# Tuning a minibinder against a phycobilisome linker domain

The binder covered a mostly helical patch of its target, where alanine, threonine and leucine side chains lay among charged and polar neighbours. That target was the PBS-linker domain of the phycoerythrocyanin-associated 34.5 kDa phycobilisome rod linker polypeptide from Mastigocladus laminosus. All structures and binding effects here were model predictions, and experiments might show something different.

Target sequence: STSVAERLAIKDEVDKKIELRPNWSEDELQIVFKTAYEQVFGRQGLYASQRFATAEALLRNGKISVKQFIELLAKSEFYKECFFYNNSQVRFIELNYKHLLGRAPYDQSEIAFHVDLYAAAGYDAEIESYIYSPEYDNAFGNFVVPYYRGFQSIPGMKTVGFNRIFELYRGRANSDN

Starting binder, 63 residues: SRVAEELRGRIKEAAEQVTPDNLAARIDAIDRLIADEADKLDPDEIDELVESGAQLLDENLAR

Here is the predicted structure of the unmutated complex.
Amino acid sequence: STSVAERLAIKDEVDKKIELRPNWSEDELQIVFKTAYEQVFGRQGLYASQRFATAEALLRNGKISVKQFIELLAKSEFYKECFFYNNSQVRFIELNYKHLLGRAPYDQSEIAFHVDLYAAAGYDAEIESYIYSPEYDNAFGNFVVPYYRGFQSIPGMKTVGFNRIFELYRGRANSDN
Amino acid sequence: SRVAEELRGRIKEAAEQVTPDNLAARIDAIDRLIADEADKLDPDEIDELVESGAQLLDENLAR
């Protein structure tokens, strides 16, 4: 029936976004952990659970949100080992956008902002600037694990499309001016 | 066990120093303390130490 089809479609959308809901099962919690480690650490996420047992316990016990769990991962020594110590600052910023906001930086001005932020306020402030941004809150809130936000309606889609949008707003003449 | 009791004390000290600004560092320190002695602990002791550390962190942050 139509009702059953609607319920299945809603369930598919929920299952594609990984969210920690009230009354979660252990299987659902393990999916949250796995998804978070894969998103934040990429390939290195295979080894992450051994290093975050205490953070996992805090999330399991309802003491922190998924957003706070992501923050703890990105502030960890393991994250620095994977992405901070062995990369240029620009590359580190690109990875932070990928891992924490699910997209590449849109332009050089975003990179320059984070270069200046790191110089003024340090590593933790750099991480916090992604997680406590309005963009993060609008996309993921407190309980959705970050994910790639590419293809659909995000300005960071295909390079050609991105370049056209950027040129339109950066002083290229158009009829609406 | 004696190792577990010694770790409880060290975990308590690490958790008492917690602030919102150093929470990630405190978590790393606690997990390292447990991992360094993991071969001398049974799984139930490890679980109890992890839970105790998490509880202590939560209590001290609430102050």
């Amino acid at each position: 029936s139509t009702s059953v089809a609607e319920r299945l479609a809603i369930k598919d959308e929920v299952d594609k976004k990984i969210e920690l809901r009230p009354n979660w099962s252990e299987d659902e919690l393990q999916i949250v952990f796995k998804t978070a480690y894969e998103q934040v650490f990429g390939r290195q996420g295979l080894y992450a659970s051994q290093r975050f047992a205490t953070a996992e316990a805090l999330l399991r016990n309802g003491k922190i949100s998924v957003k706070q769990f992501i923050e703890l991962l990105a502030k960890s020594e393991f994250y620095k080992e994977c992405f901070f110590y062995n990369n240029s600052q620009v590359r580190f910023i690109e990875l932070n956008y990928k891992h924490l906001l699910g997209r590449a930086p849109y332009d050089q001005s975003e990179i320059a902002f984070h270069v200046d932020l790191y110089a003024a306020a340090g590593y933790d402030a750099e991480i916090e600037s992604y997680i406590y941004s309005p963009e993060y809150d609008n996309a993921f809130g407190n309980f959705v694990v970050p994910y790639y936000r590419g293809f659909q309606s995000i300005p960071g889609m295909k390079t050609v499309g991105f370049n056209r949008i950027f040129e339109l707003y950066r002083g290229r003449a158009n009829s609406d001016n | 066990s004696r190792v577990a009791e010694e770790l409880r004390g060290r975990i308590k000290e690490a958790a008492e120093q917690v602030t919102p600004d150093n929470l990630a560092a405190r978590i790393d320190a606690i997990d390292r303390l447990i991992a360094d002695e993991a071969d001398k602990l049974d799984p139930d002791e490890i679980d109890e130490l992890v839970e105790s550390g998490a509880q202590l962190l939560d209590e001290n942050l609430a102050r």

The binder met the target with its second and third helices. Each round made one or more substitutions in the running best and was compared with it.

## Helix 2 and the adjoining loop

Round 1 combined I27W in helix 2 with V50L in helix 3. Binder I27 had rested against target T54 and L72, and binder V50 against target A53. Predicted affinity decreased sharply, and the pair was dropped. The binder could no longer be placed reliably. Both side chains had grown, so crowding was a plausible cause, though neither could be blamed individually.

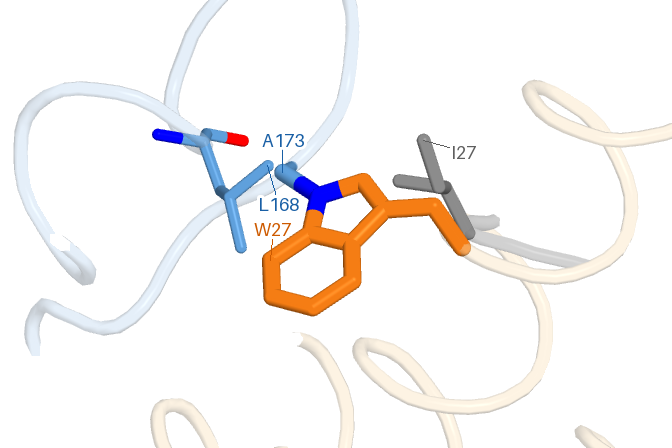
I27W near target L168 and A173, with the old binder laid onto the new pose, the old side chain in gray, the new one in orange and target residues in blue. Dashes in these pictures mark polar contacts in a single prediction; a bond that most other predictions lack is treated as absent in the text.

Round 2 paired L23M with D31R. Binder L23 had touched target L72. Binder D31 had lain against target R51, A53 and T54, hydrogen bonding to both the backbone and the side chain of T54. The variant ranked far worse, leaving the starting design in place, and had no dependable pose. Arginine cannot accept hydrogen bonds as aspartate does and might have been repelled by target R51, but the methionine could also have contributed.

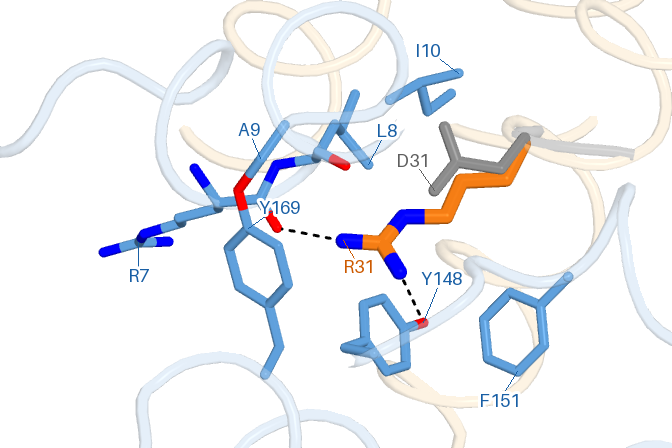
D31R, with the old binder laid onto the new pose, among target residues including R7, Y148, F151 and Y169.

Round 3 tested D21S in a binder loop, where the aspartate had only grazed target D124. The calculation favored it, and S21 entered the running best. Serine made the same marginal contact. Removing a negative charge near an acidic target residue may have helped, although the contacts showed no clear cause.

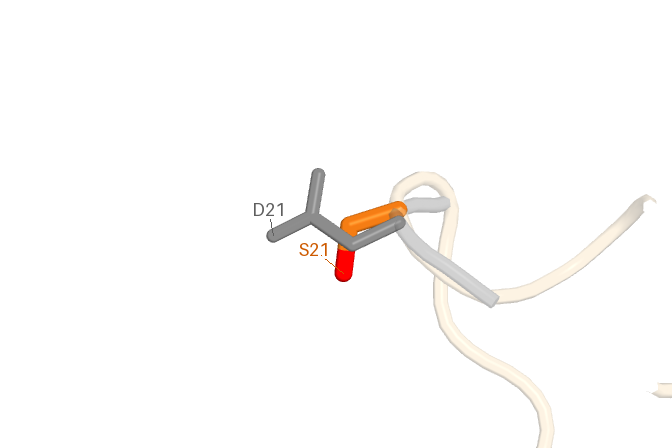
D21S, with no target residue close enough to be drawn.

Round 4 made D28E in helix 2. The aspartate had touched target S76 and hydrogen bonded to the backbone of target E77. Predicted affinity was essentially unchanged, so the running best kept D28. Glutamate preserved both interactions and also leaned against E77, while binder I27 picked up target A55. Either length of acidic side chain apparently fitted here.

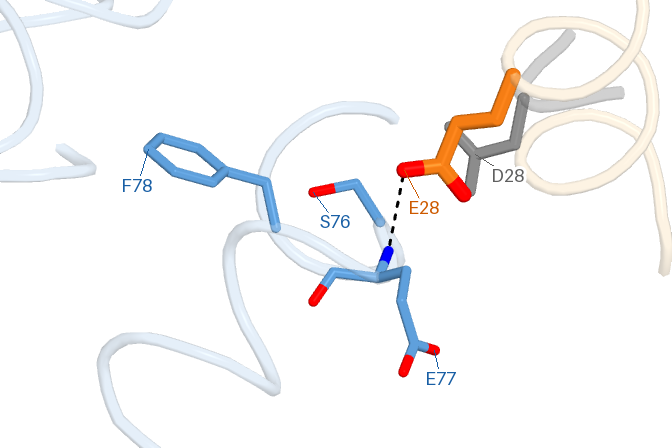
D28E beside target S76, E77 and F78.

## The surface around target T54 and K63

Round 5 introduced D58Y in helix 3, replacing an aspartate that had lain against target K63 and formed a salt bridge with it. The design ranked worse and was set aside. Tyrosine still touched K63, without the charge pairing. Elsewhere, binder L23 lost target L72, binder E51 lost its hydrogen bond to target N61, and binder D28 came near the like charge of target E77. Binder I27 gained contact with target A55, and binder R32 formed a salt bridge with target E81. Such scattered changes suggested that the bulky ring had shifted how the binder sat.

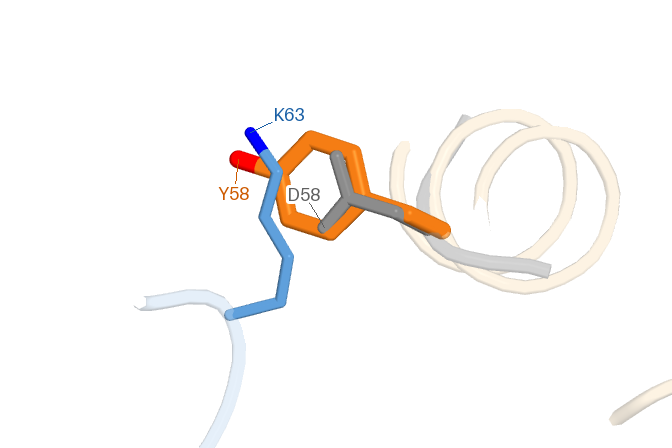
D58Y beside target K63.

Round 6 brought A25R, I27A and D28E together in helix 2. Binder A25 had lacked a lasting partner, I27 had touched target T54, L58 and L72, and D28 had met target S76 and the E77 backbone. Predicted affinity increased greatly, and all three were carried forward.

Binder R25 formed a salt bridge with target D124, and A27 touched only target T54. Binder E28 repeated its contacts from round 4, while binder A24 gained target L72. A smaller residue at position 27 may have let the helix settle closer, which would explain how a design could improve while one side chain lost contacts. D28E alone had been neutral, but this round could not divide the credit.

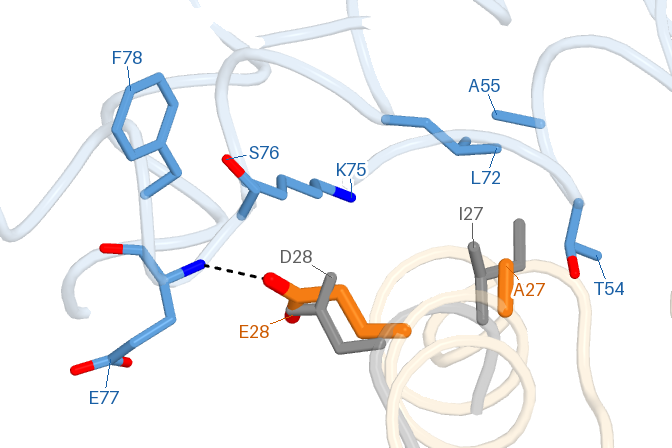
D28E and I27A among target residues including T54, L72, S76 and E77.

Round 7 tried A27S with D58E. Binder A27 had touched target T54, and D58 had paired with target K63. The variant ranked about level and was not adopted. Binder S27 hydrogen bonded to the backbone of target A55. Binder E58 touched target L58, N61 and K63, exchanging the salt bridge for a hydrogen bond to N61. Binder L57 and L61 reached target L58 and K63, respectively, but binder R25 lost its salt bridge and binder R32 approached the positive charge of target R51. Gains and losses may have cancelled.

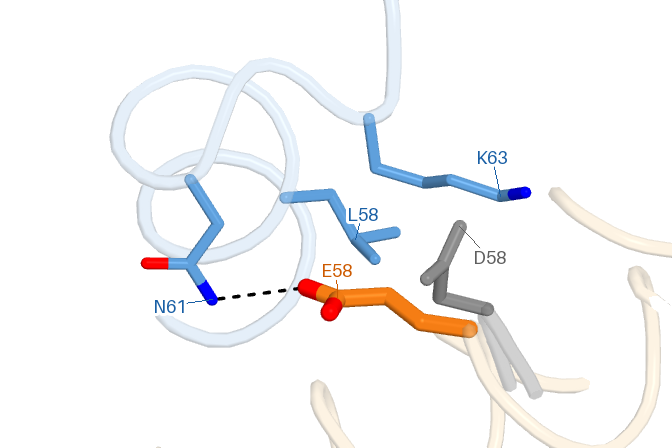
D58E beside target L58, N61 and K63.

## The rim of the interface

Round 8 placed D39P in helix 2, at a position with no persistent target contact. It was predicted to be harmless, but offered no gain and was not kept. Proline likewise stayed clear of the target. It often disrupts helices, and its location late in this one perhaps made it tolerable.

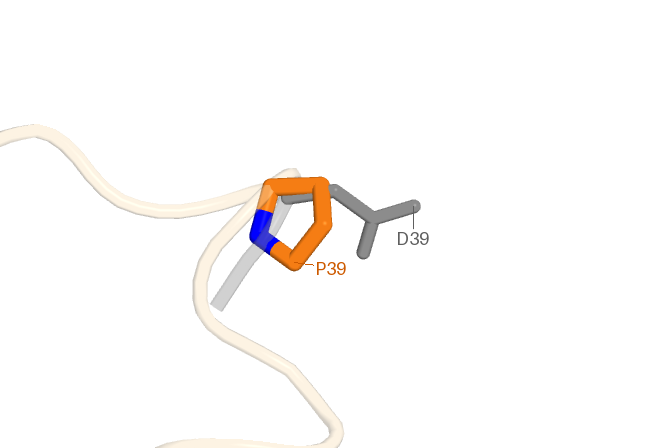
D39P, with no target residue within drawing distance.

Round 9 combined R25N and E51M. Binder R25 had formed the salt bridge with target D124, and E51 had hydrogen bonded to target N61. The calculation showed no real preference, so the running best stood. Binder N25 found no stable partner, and M51 only brushed target A57 and N61. Both polar interactions seemed dispensable, possibly because water competes well for such groups at an interface's edge.

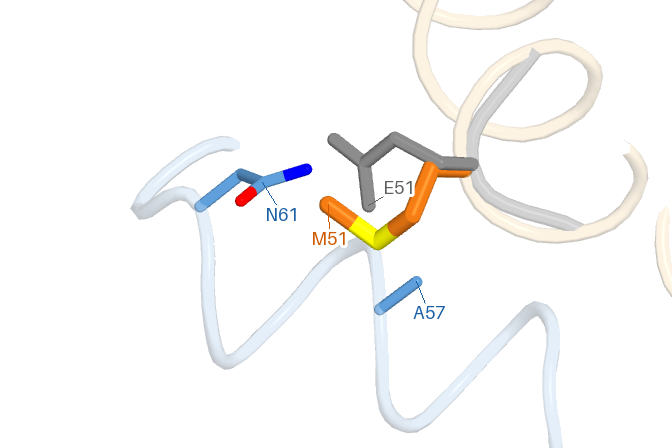
E51M near target A57 and N61.

Round 10 made A14V, R25S and A27S. Binder A14, in helix 1, had made no regular contact, while R25 had paired with target D124 and A27 had touched target T54. Predicted affinity held about steady, and none was retained. Neither V14 nor S25 engaged the target, and S27 again hydrogen bonded to the backbone of target A55. Losing the arginine twice without an evident cost pointed indirectly to the small residue at position 27 as a contributor in round 6.

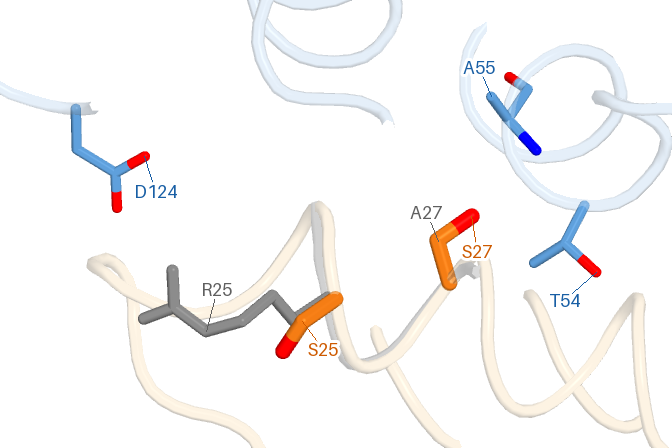
A27S and R25S with target T54, A55 and D124.

## The contacts with target L72, E77 and A53

Round 11 paired L23I with E28Y. Binder L23 had rested on target L72, while E28 had touched target S76 and E77 and hydrogen bonded to the latter's backbone. The calculation strongly disfavored the pair, which was discarded. No trustworthy pose remained to inspect. Tyrosine might have broken the backbone hydrogen bond, or the branching of isoleucine might have fitted poorly against L72.

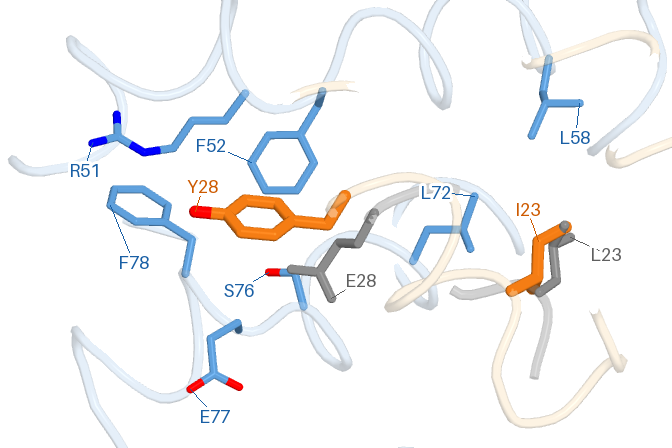
E28Y and L23I with target residues including L72, S76, E77 and F78.

Round 12 tested D31N and V50R. Binder D31 had contacted target F52, A53 and T54, with its hydrogen bonds to T54, and V50 had touched target A53. The combination was predicted to be very harmful and was not kept. The binder's placement was again uncertain. Asparagine resembles aspartate in shape but lacks its charge, while arginine would put a long, charged chain at a small nonpolar contact. Either could have been responsible.

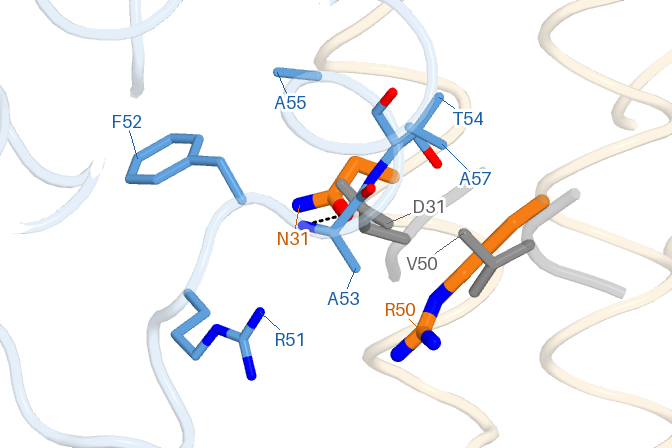
D31N and V50R with target residues including R51, F52, A53 and T54.

## The flanks of helices 2 and 3

Round 13 joined A29E to D58A. Binder A29 had made no sustained contact, whereas D58 had held the salt bridge with target K63. Predicted affinity increased slightly, and both entered the running best. Binder E29 stayed off the target, and A58 still touched K63. The salt bridge therefore appeared unnecessary, but the contacts did not explain the small gain or show which substitution supplied it.

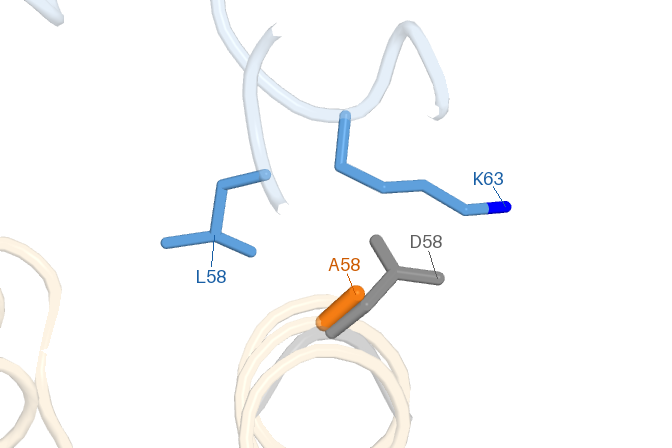
D58A beside target L58 and K63.

Round 14 made A35E in helix 2 and P43R in helix 3, where neither original residue had consistently met the target. The variant ranked about the same, and the running best was unchanged. Neither new side chain found a target partner, and binder D31 lost its contact with target A53 at no apparent cost.

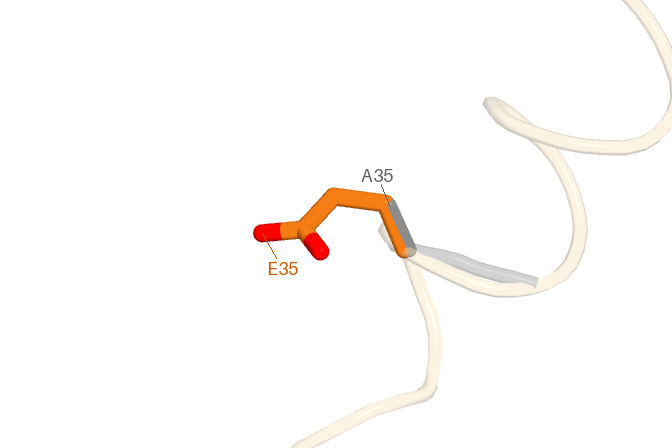
A35E, with no target residue near enough to be shown.

## The interface as a whole

The overall best design came from round 13 and carried D21S, A25R, I27A, D28E, A29E and D58A. It ranked far better than the start, with a confidently predicted interface. In that model, binder R25 lay near the like charge of target K80 and lacked the salt bridge to target D124, another reason to doubt that pairing's importance.

Best sequence: SRVAEELRGRIKEAAEQVTPSNLARRAEEIDRLIADEADKLDPDEIDELVESGAQLLAENLAR

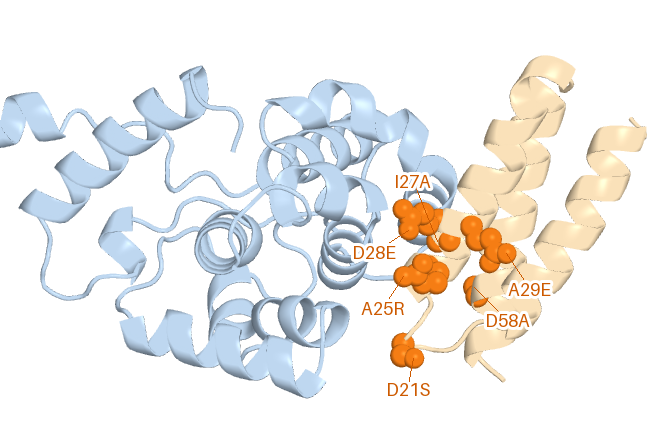
The whole complex, with the target in pale blue, the binder in pale orange and the side chains that differ from the start as orange spheres.

The predictions favored a binder with a small residue, alanine or serine, at position 27 and acidic side chains hydrogen bonding to the target's backbone: D31 to target T54, and E28 or D28 to target E77. Modest nonpolar side chains completed the interface, with binder L23 and A24 on target L72, binder V50 on target A53, and binder A54 on target A57 and L58. Serine was preferred to aspartate at binder position 21, and alanine sufficed at 58, while positions 25 and 51 tolerated losing their polar partners.

The predictions argued against tyrosine at binder position 58. They also cautioned against bulky residues at 27, 28 and 50 and against replacing L23 or D31, although each of those warnings rested on paired substitutions.